# Substitutions in a nanobody designed against the sigma 54 modulation protein

The target was the sigma 54 modulation protein / S30EA ribosomal protein from Alphaproteobacteria.

Target sequence: MLVQINTDNRVEGNEVANAAIEERLRERLSRFADRLTRVEVHVRDVDGDRNGGQGIAVSLEARPAGGQPIAVNDQAATVDSAVAGALRKAVDILDRSFAKQDAVR

Starting nanobody (numbered sequentially, not by an antibody scheme): EVQLVESGGGLVQPGRSLTLSCAASGSITDRDIMGWYRQAPGKQRELVAAIFGKATLYADSVKGRFTISRDNAKNSIYLQMNSLRPEDTALYYCARFELTYGYTVYWGQGTQVTVSS

Folding the sequences together gives this model.
């Protein structure tokens, strides 16, 4: 499972922070790791009128070895919370998608 | 606010070992991202080691010689430095990373390690 973390130019990159996010992704998605080829995460600073505690947006795309990619997003006041929210949504979708796929077989 | 206090630095001979400690004023958990950086005179501050969850990250120059660990009950991280070399001479800083607005790093004041024969 290939994992890629991308930040926009308004979120300063950090080698340690990116490695920590990747580790969280791998840990949370570990039971899907042999069924996923790629997970891509984008972290963005979203300003303006959403500044009431929701300044970070995360999008996550997971690509199964077979079937359609899934995409989720979440927003929160912090990178930590937005990543956790996106991961929860991704786990929920992958659970349903794979359970449905396995039942047809 | 979290304050970081390093200790354990000193003067040691090449080939010897030293353990650095960093105490945090607030509680730390496995979800915290912490590490050690070092800065030699006239050089940029560089990553030495980091710990996050069950994972660690090491600079290539210290792999196999240095070990980072965490004790959540003592709100502390440690750096075990074995087989020390003169090029390990630097001011060693404890760092805490927060994934808040962006990637924020909080620094301690540093502890000096000098490796000299």
């Amino acid at each position: 499972m290939l994992v890629q973390i991308n930040t926009d130019n308004r979120v300063e990159g950090n080698e340690v922070a990116n490695a920590a996010i990747e580790e969280r992704l791998r840990e949370r998605l570990s039971r899907f790791a042999d069924r996923l080829t790629r997970v891509e995460v984008h972290v963005r600073d979203v300003d303006g009128d959403r500044n009431g505690g929701q300044g970070i947006a995360v999008s996550l795309e997971a690509r199964p070895a077979g079937g359609q990619p899934i995409a989720v997003n979440d927003q929160a006041a912090t990178v930590d919370s937005a990543v956790a929210g996106a991961l929860r949504k991704a786990v929920d979708i992958l659970d349903r998608s794979f359970a449905k796929q396995d039942a047809v077989r | 606010e979290v304050q970081l206090v390093e200790s354990g630095g000193g003067l040691v001979q090449p080939g010897r070992s030293l353990t650095l400690s960093c105490a945090a004023s607030g509680s730390i958990t496995d979800r915290d991202i912490m590490g050690w950086y070092r800065q030699a005179p006239g050089k940029q501050r560089e990553l030495v080691a980091a710990i996050f969850g069950k994972a660690t990250l090491y600079a290539d120059s210290v792999k196999g010689r240095f070990t980072i660990s965490r004790d959540n009950a003592k709100n502390s991280i440690y750096l075990q430095m074995n087989s020390l070399r003169p090029e390990d001479t630097a001011l060693y800083y404890c760092a805490r990373f927060e994934l808040t607005y962006g990637y924020t790093v909080y620094w301690g004041q540093g502890t000096q390690v000098t490796v000299s024969s």

All structures and binding outcomes below were computed, and none was measured.

## 1. T100G

Binder Thr100, in CDR3, rested against target Thr78 and formed a main-chain hydrogen bond with target Val79. Relative to the starting design, T100G was predicted to bind more strongly, and it became the incumbent.

Gly100 kept the hydrogen bond, while binder Tyr101 gained contact with target Ala77 and Thr78. Glycine's conformational freedom may have let the loop settle more comfortably.

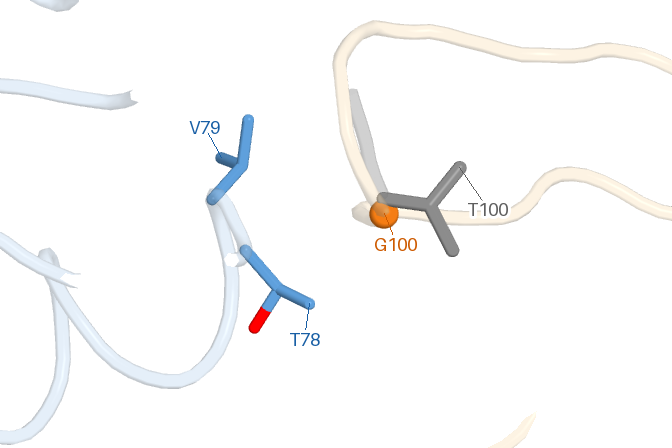
T100G beside target Thr78 and Val79, with the old side chain in gray, the new residue in orange and target residues in blue. Only one of the repeated predictions is pictured each time, with dashes for its possible hydrogen bonds; the text counts only contacts that most of the models share.

## 2. A55G + Y101E + Y103I

Binder Ala55, in CDR2, contacted target Glu23. In CDR3, Tyr101 lay against target Ala77 and Thr78, while Tyr103 contacted target Thr7, Asn14, Ala17, Ile21 and Val79 and hydrogen-bonded to Asn18. In the A55G + Y101E + Y103I variant, the modelled interaction was strengthened, and all three substitutions were carried forward.

Gly55 and Glu101 made only marginal contact. Ile103 sat against target Thr7 and Ala17, and binder Leu57 gained contact with target Glu15. A compact aliphatic side chain may have suited position 103, but the gain could not be assigned to any one substitution.

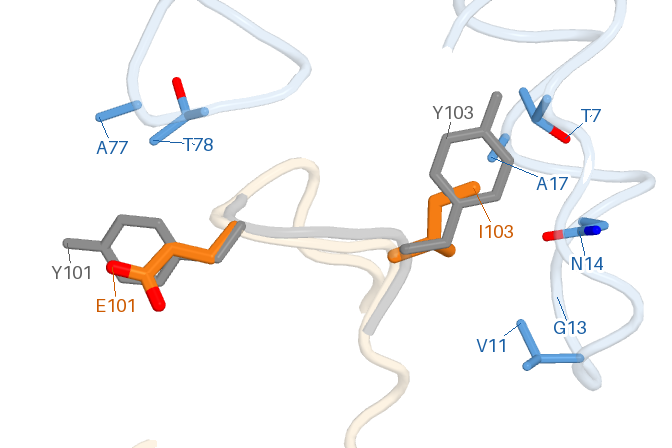
Y103I and Y101E with target residues including Thr7, Asn14, Ala17, Ala77 and Thr78.

## 3. F52A

Binder Phe52, in CDR2, covered Ala19, Ala20 and Glu23 on a target helix. Due to F52A, the predicted interaction was severely undermined, and Phe52 was retained.

Ala52 reached only target Ala20. Binder Arg31 also lost its backbone hydrogen bond to target Arg24, and binder Ile103 lost contact with target Thr7. The target's two alanines probably offered a flat, nonpolar surface that a ring could cover and a methyl group could not.

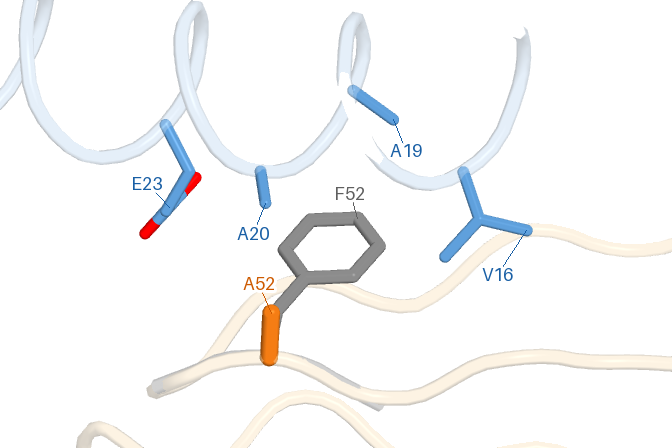
F52A with target Val16, Ala19, Ala20 and Glu23.

## 4. K54R

Binder Lys54, in CDR2, only grazed target Glu23 and Glu27. Under K54R, interaction with the target was expected to be essentially unaffected, and the incumbent stood.

Arg54 likewise made little contact with target Glu23. Exchanging one positive side chain for another apparently mattered little at the edge of the interface.

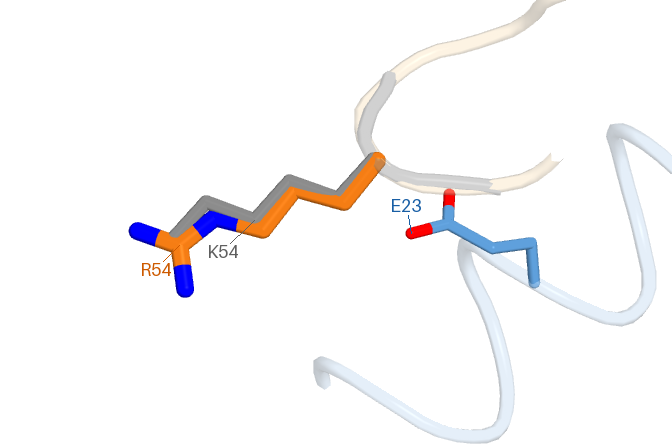
K54R with target Glu23.

## 5. G100E

Binder Gly100 formed a main-chain hydrogen bond with target Val79. Compared with the incumbent, G100E gave weaker predicted binding and was not kept.

The hydrogen bond persisted, and binder Ile103 gained contact with target Asn14, so the contacts did not explain the decline. Glycine had now outperformed both threonine and glutamate, suggesting that the loop fitted better without a side chain here.

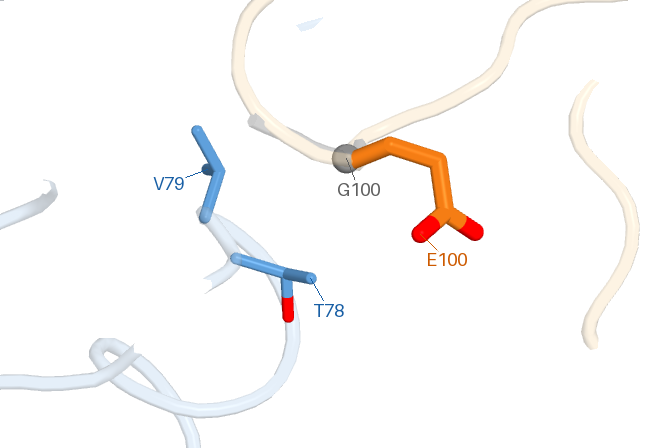
G100E with target Thr78 and Val79.

## 6. F52I + F97M + L99Y

Binder Phe52 covered target Ala19, Ala20 and Glu23. In CDR3, Phe97 contacted target Gly13 and Val16, and Leu99 met target Val79 and Asp80 through both packing and main-chain hydrogen bonds. In the F52I + F97M + L99Y variant, the computed interaction was greatly weakened, leaving the incumbent in place.

No reliable binding arrangement emerged. Reshaping three nonpolar contacts at once may have spoiled the fit, but their effects could not be separated.

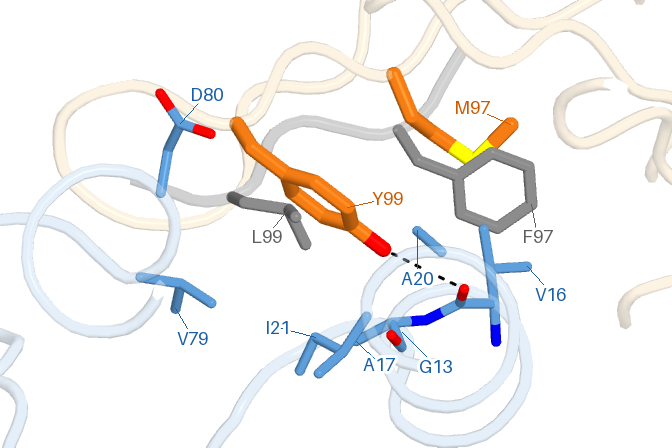
L99Y and F97M with target residues including Gly13, Val16, Val79 and Asp80.

## 7. I103H

Binder Ile103 sat against target Thr7 and Ala17, where a loop lay beside the helix. Owing to I103H, the modelled interaction was sharply undermined, and Ile103 stayed.

His103 merely brushed target Val11, Asn14, Ala17 and Val79, and binder Leu99 no longer packed against target Asp80. The flat, polar imidazole probably filled this partly nonpolar site less well than a branched hydrocarbon.

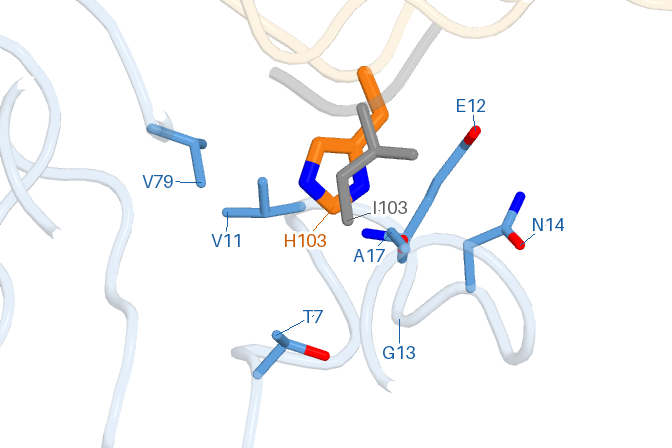
I103H with target residues including Thr7, Val11, Asn14, Ala17 and Val79.

## 8. F97V

Binder Phe97 lay against target Gly13 and Val16, near the start of the helix. Under F97V, interaction with the target was predicted to be favoured, and this design became the incumbent.

Val97 kept only the contact with target Val16, while the backbone of binder Gly55 gained a hydrogen bond to target Glu23. The smaller side chain may have let the helix seat better while preserving a hydrophobic contact.

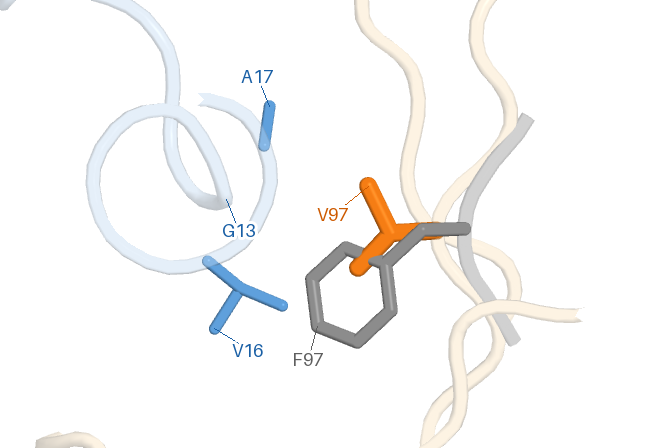
F97V with target Gly13, Val16 and Ala17.

## 9. V97Y

Binder Val97 contacted target Val16. Against the incumbent, V97Y was computed to bind far more weakly and was discarded.

Tyr97 touched target Gly13 and Val16, as phenylalanine had. Binder Leu57 gained contact with target Val16, but binder Leu99 lost target Ala17. Both aromatic residues thus fared worse than valine, consistent with a ring crowding the helix and disturbing neighbouring contacts.

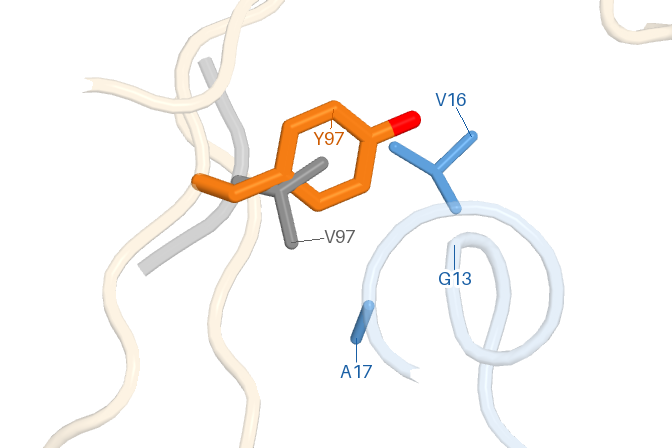
V97Y with target Gly13, Val16 and Ala17.

## 10. A50V

Binder Ala50, in CDR2, also contacted target Val16. In the A50V variant, the predicted interaction was weakened, so Ala50 was retained.

Val50 still met target Val16, but the backbone hydrogen bond from binder Arg31 to target Arg24 disappeared. Space here was probably limited, so that the added methyl groups shifted the binder.

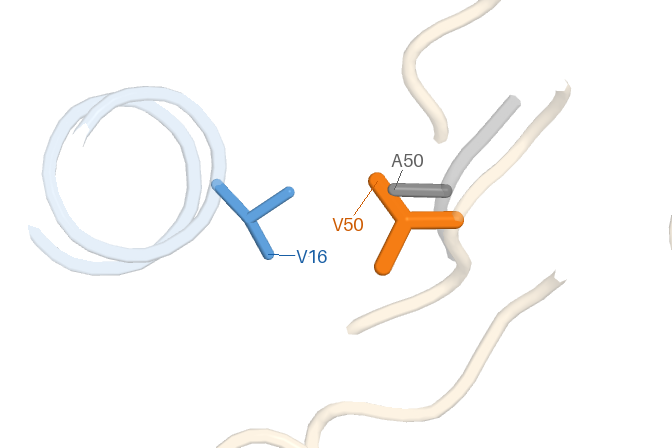
A50V with target Val16.

## 11. L99F

Binder Leu99 lay against target Ala17, Val79 and Asp80, with a main-chain hydrogen bond to Asp80. Due to L99F, the computed interaction was undermined, and the incumbent was unchanged.

Phe99 kept these contacts and also reached target Ile21 and Arg24. Binder Arg45 and Leu57 gained contact with target Glu12 and Val16, respectively. The wider contact did not account for the result, although the rigid ring may have fitted between the target helices less well than leucine.

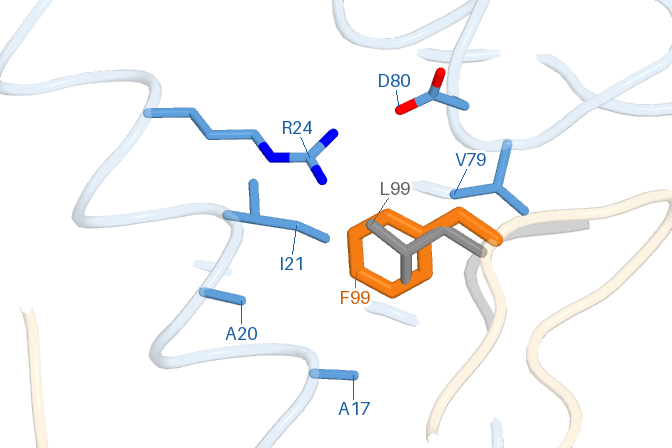
L99F with target Ala17, Ala20, Ile21, Arg24, Val79 and Asp80.

## 12. G55K

The backbone of binder Gly55 hydrogen-bonded to target Glu23. Under G55K, predicted binding was largely unaffected, and the substitution was not adopted.

Lys55 rested against target Glu23 instead. Binder Lys54 lost its backbone hydrogen bond to that residue, and binder Leu57 lost contact with target Glu15. An added positive charge near the glutamate brought no evident net benefit.

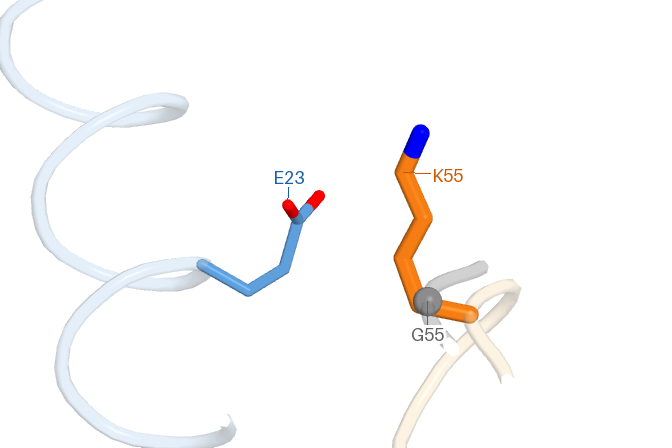
G55K with target Glu23.

## 13. A50L + G53N + E101Y

Binder Ala50 contacted target Val16. Binder Gly53 only skimmed target Glu23, as binder Glu101 did target Asp45, Ile56, Ala77 and Thr78. Relative to the incumbent, A50L + G53N + E101Y gave much weaker predicted binding and was set aside.

The binder could not be placed on the target with confidence. Crowding by Leu50 would agree with the A50V result, but contributions from the other substitutions could not be excluded.

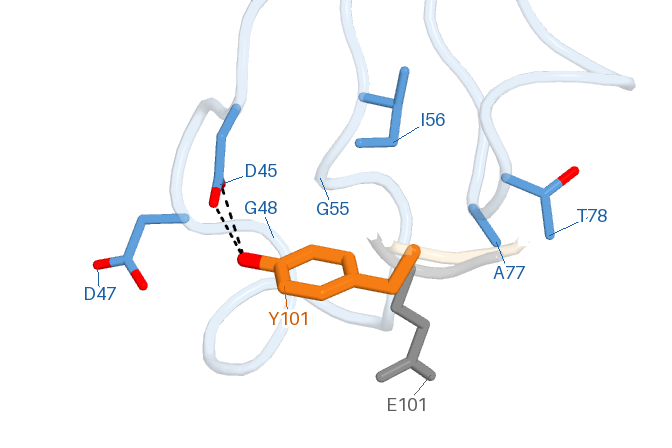
E101Y with target residues including Asp45, Ile56, Ala77 and Thr78.

## 14. R31Y + F52L + I103T

Binder Arg31, in CDR1, hydrogen-bonded through its backbone to target Arg24. Binder Phe52 covered target Ala19, Ala20 and Glu23, and binder Ile103 contacted target Thr7, Val11 and Ala17. In the R31Y + F52L + I103T variant, the modelled interaction was greatly weakened, and none of the substitutions was kept.

Tyr31 scarcely reached target Arg24, and Leu52 kept only the two alanine contacts. Thr103 met target Val11, Gly13 and Ala17 and hydrogen-bonded to Asn14. Binder Lys54 gained a salt bridge with target Glu27, while binder Leu57 lost target Glu15. The new polar contacts apparently did not offset the losses, though no single substitution could be blamed.

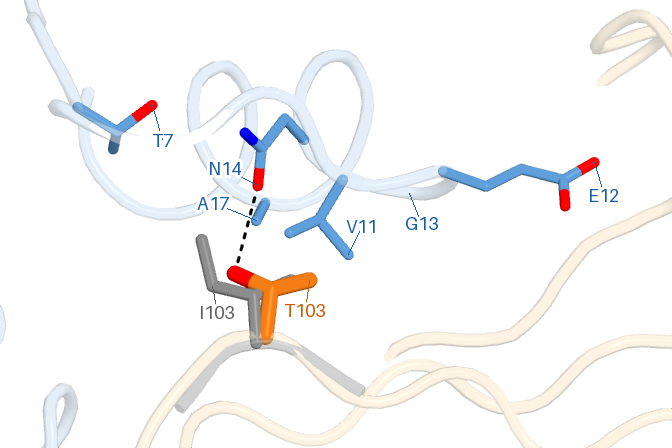
I103T with target residues including Thr7, Val11, Gly13, Asn14 and Ala17.

## 15. G55E

Binder Gly55 engaged target Glu23 through a backbone hydrogen bond. With G55E, the predicted interaction was essentially undisturbed, and Gly55 remained.

Glu55 lay against target Glu23, and binder Lys54 lost its backbone hydrogen bond there. The similar results for glycine, lysine and glutamate suggested that charge mattered little at position 55, perhaps because solvent screened it.

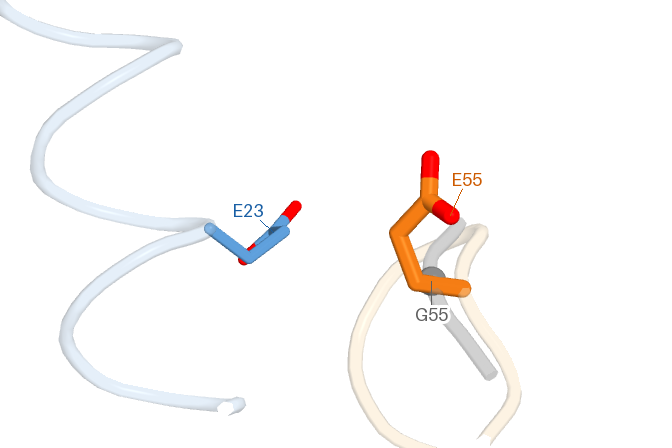
G55E with target Glu23.

## 16. K54G

Binder Lys54 formed a backbone hydrogen bond to target Glu23. Under K54G, interaction with the target was expected to be about the same, and the incumbent stood.

Gly54 made only glancing contact with target Glu23. Together with K54R, this suggested that neither the side chain nor the hydrogen bond contributed much.

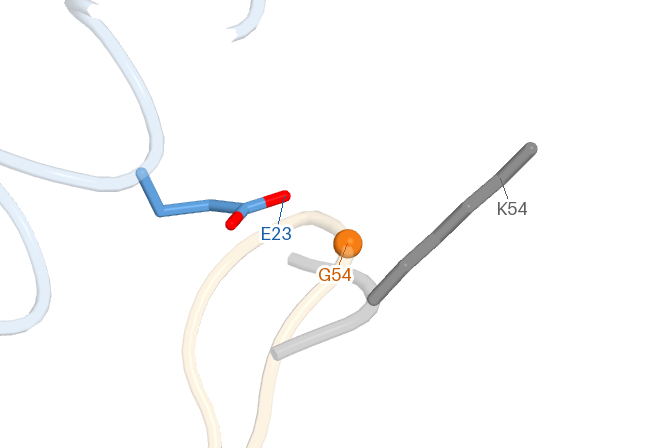
K54G with target Glu23.

## 17. F52R

Binder Phe52 lay across target Ala19, Ala20 and Glu23. Compared with the incumbent, F52R was predicted to bind far more weakly and was rejected.

Arg52 formed a salt bridge with target Glu23 in place of the ring's packing. Binder Ile33 and Ile103 gained contact with target Val16 and Gly13, respectively, and binder Tyr37 hydrogen-bonded to the backbone of target Glu12. Binder Arg31 and Lys54 lost their backbone hydrogen bonds. As with F52A, reduced nonpolar coverage of the helix was the likely cost.

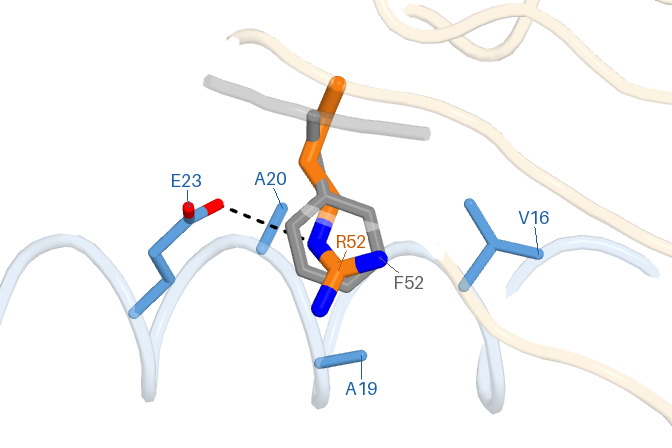
F52R with target Val16, Ala19, Ala20 and Glu23.

## 18. L99Y + G102T + V105L

In CDR3, Leu99 contacted target Ala17, Val79 and Asp80 and shared a main-chain hydrogen bond with Asp80. Binder Gly102 grazed target Ile56 and Val79, and binder Val105 grazed target Glu12 and Gly13. In the L99Y + G102T + V105L variant, the computed interaction was severely weakened, and the incumbent was retained.

The predicted complex was too uncertain for contacts to be assigned. Every design with an aromatic residue at position 99 fared worse, but only L99F isolated that position.

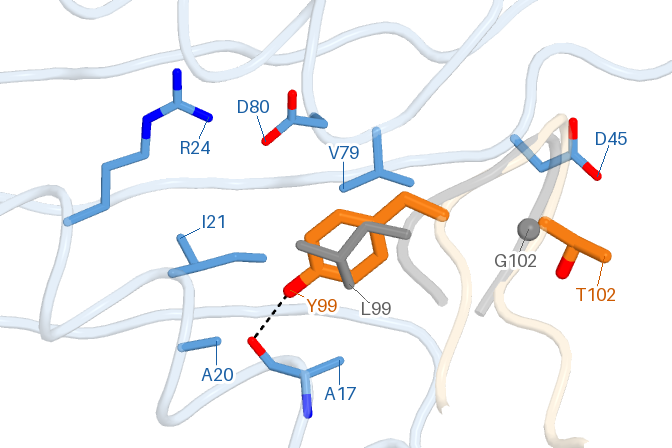
L99Y and G102T with target residues including Ala17, Ile21, Asp45, Val79 and Asp80.

## Final design

The best design was design 8, which carried A55G + F97V + T100G + Y101E + Y103I. It was predicted to bind far more strongly than the starting nanobody, with a confidently modelled interface.

Final sequence: EVQLVESGGGLVQPGRSLTLSCAASGSITDRDIMGWYRQAPGKQRELVAAIFGKGTLYADSVKGRFTISRDNAKNSIYLQMNSLRPEDTALYYCARVELGEGITVYWGQGTQVTVSS

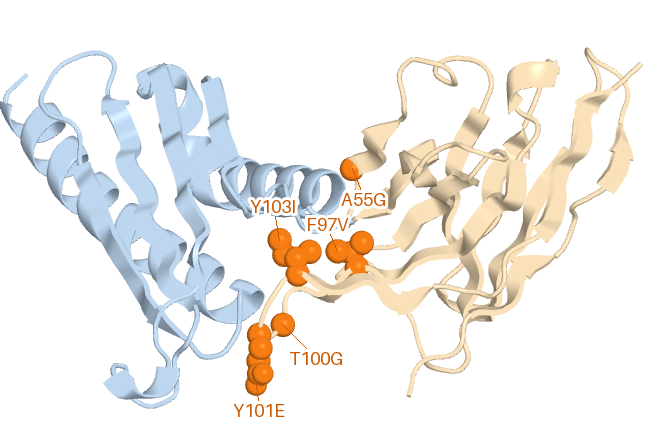
The final complex, with the target in pale blue, the binder in pale orange and side chains that differ from the start as orange spheres.

## What the target wanted from a binder

The predictions favoured closely fitted nonpolar side chains along the target helix from Val16 to Glu23. At binder position 52, phenylalanine covered target Ala19 and Ala20 and far outperformed alanine or arginine. Around target Val16, small residues were preferred: alanine at binder position 50 and valine at 97.

In CDR3, the predictions favoured Leu99 against target Ala17, Val79 and Asp80, and Ile103 against target Thr7, Val11 and Ala17. Glycine suited position 100, where the binder's main chain paired with that of target Val79. Binder positions 54 and 55 tolerated changes in both size and charge.

The substitutions to avoid, by these predictions, were added bulk at binder position 50, aromatic rings at 97 or 99, loss of the ring at 52, a side chain at 100 and probably polar residues at 103. Extra contacts or a new salt bridge did not ensure stronger predicted binding when the nonpolar fit was altered.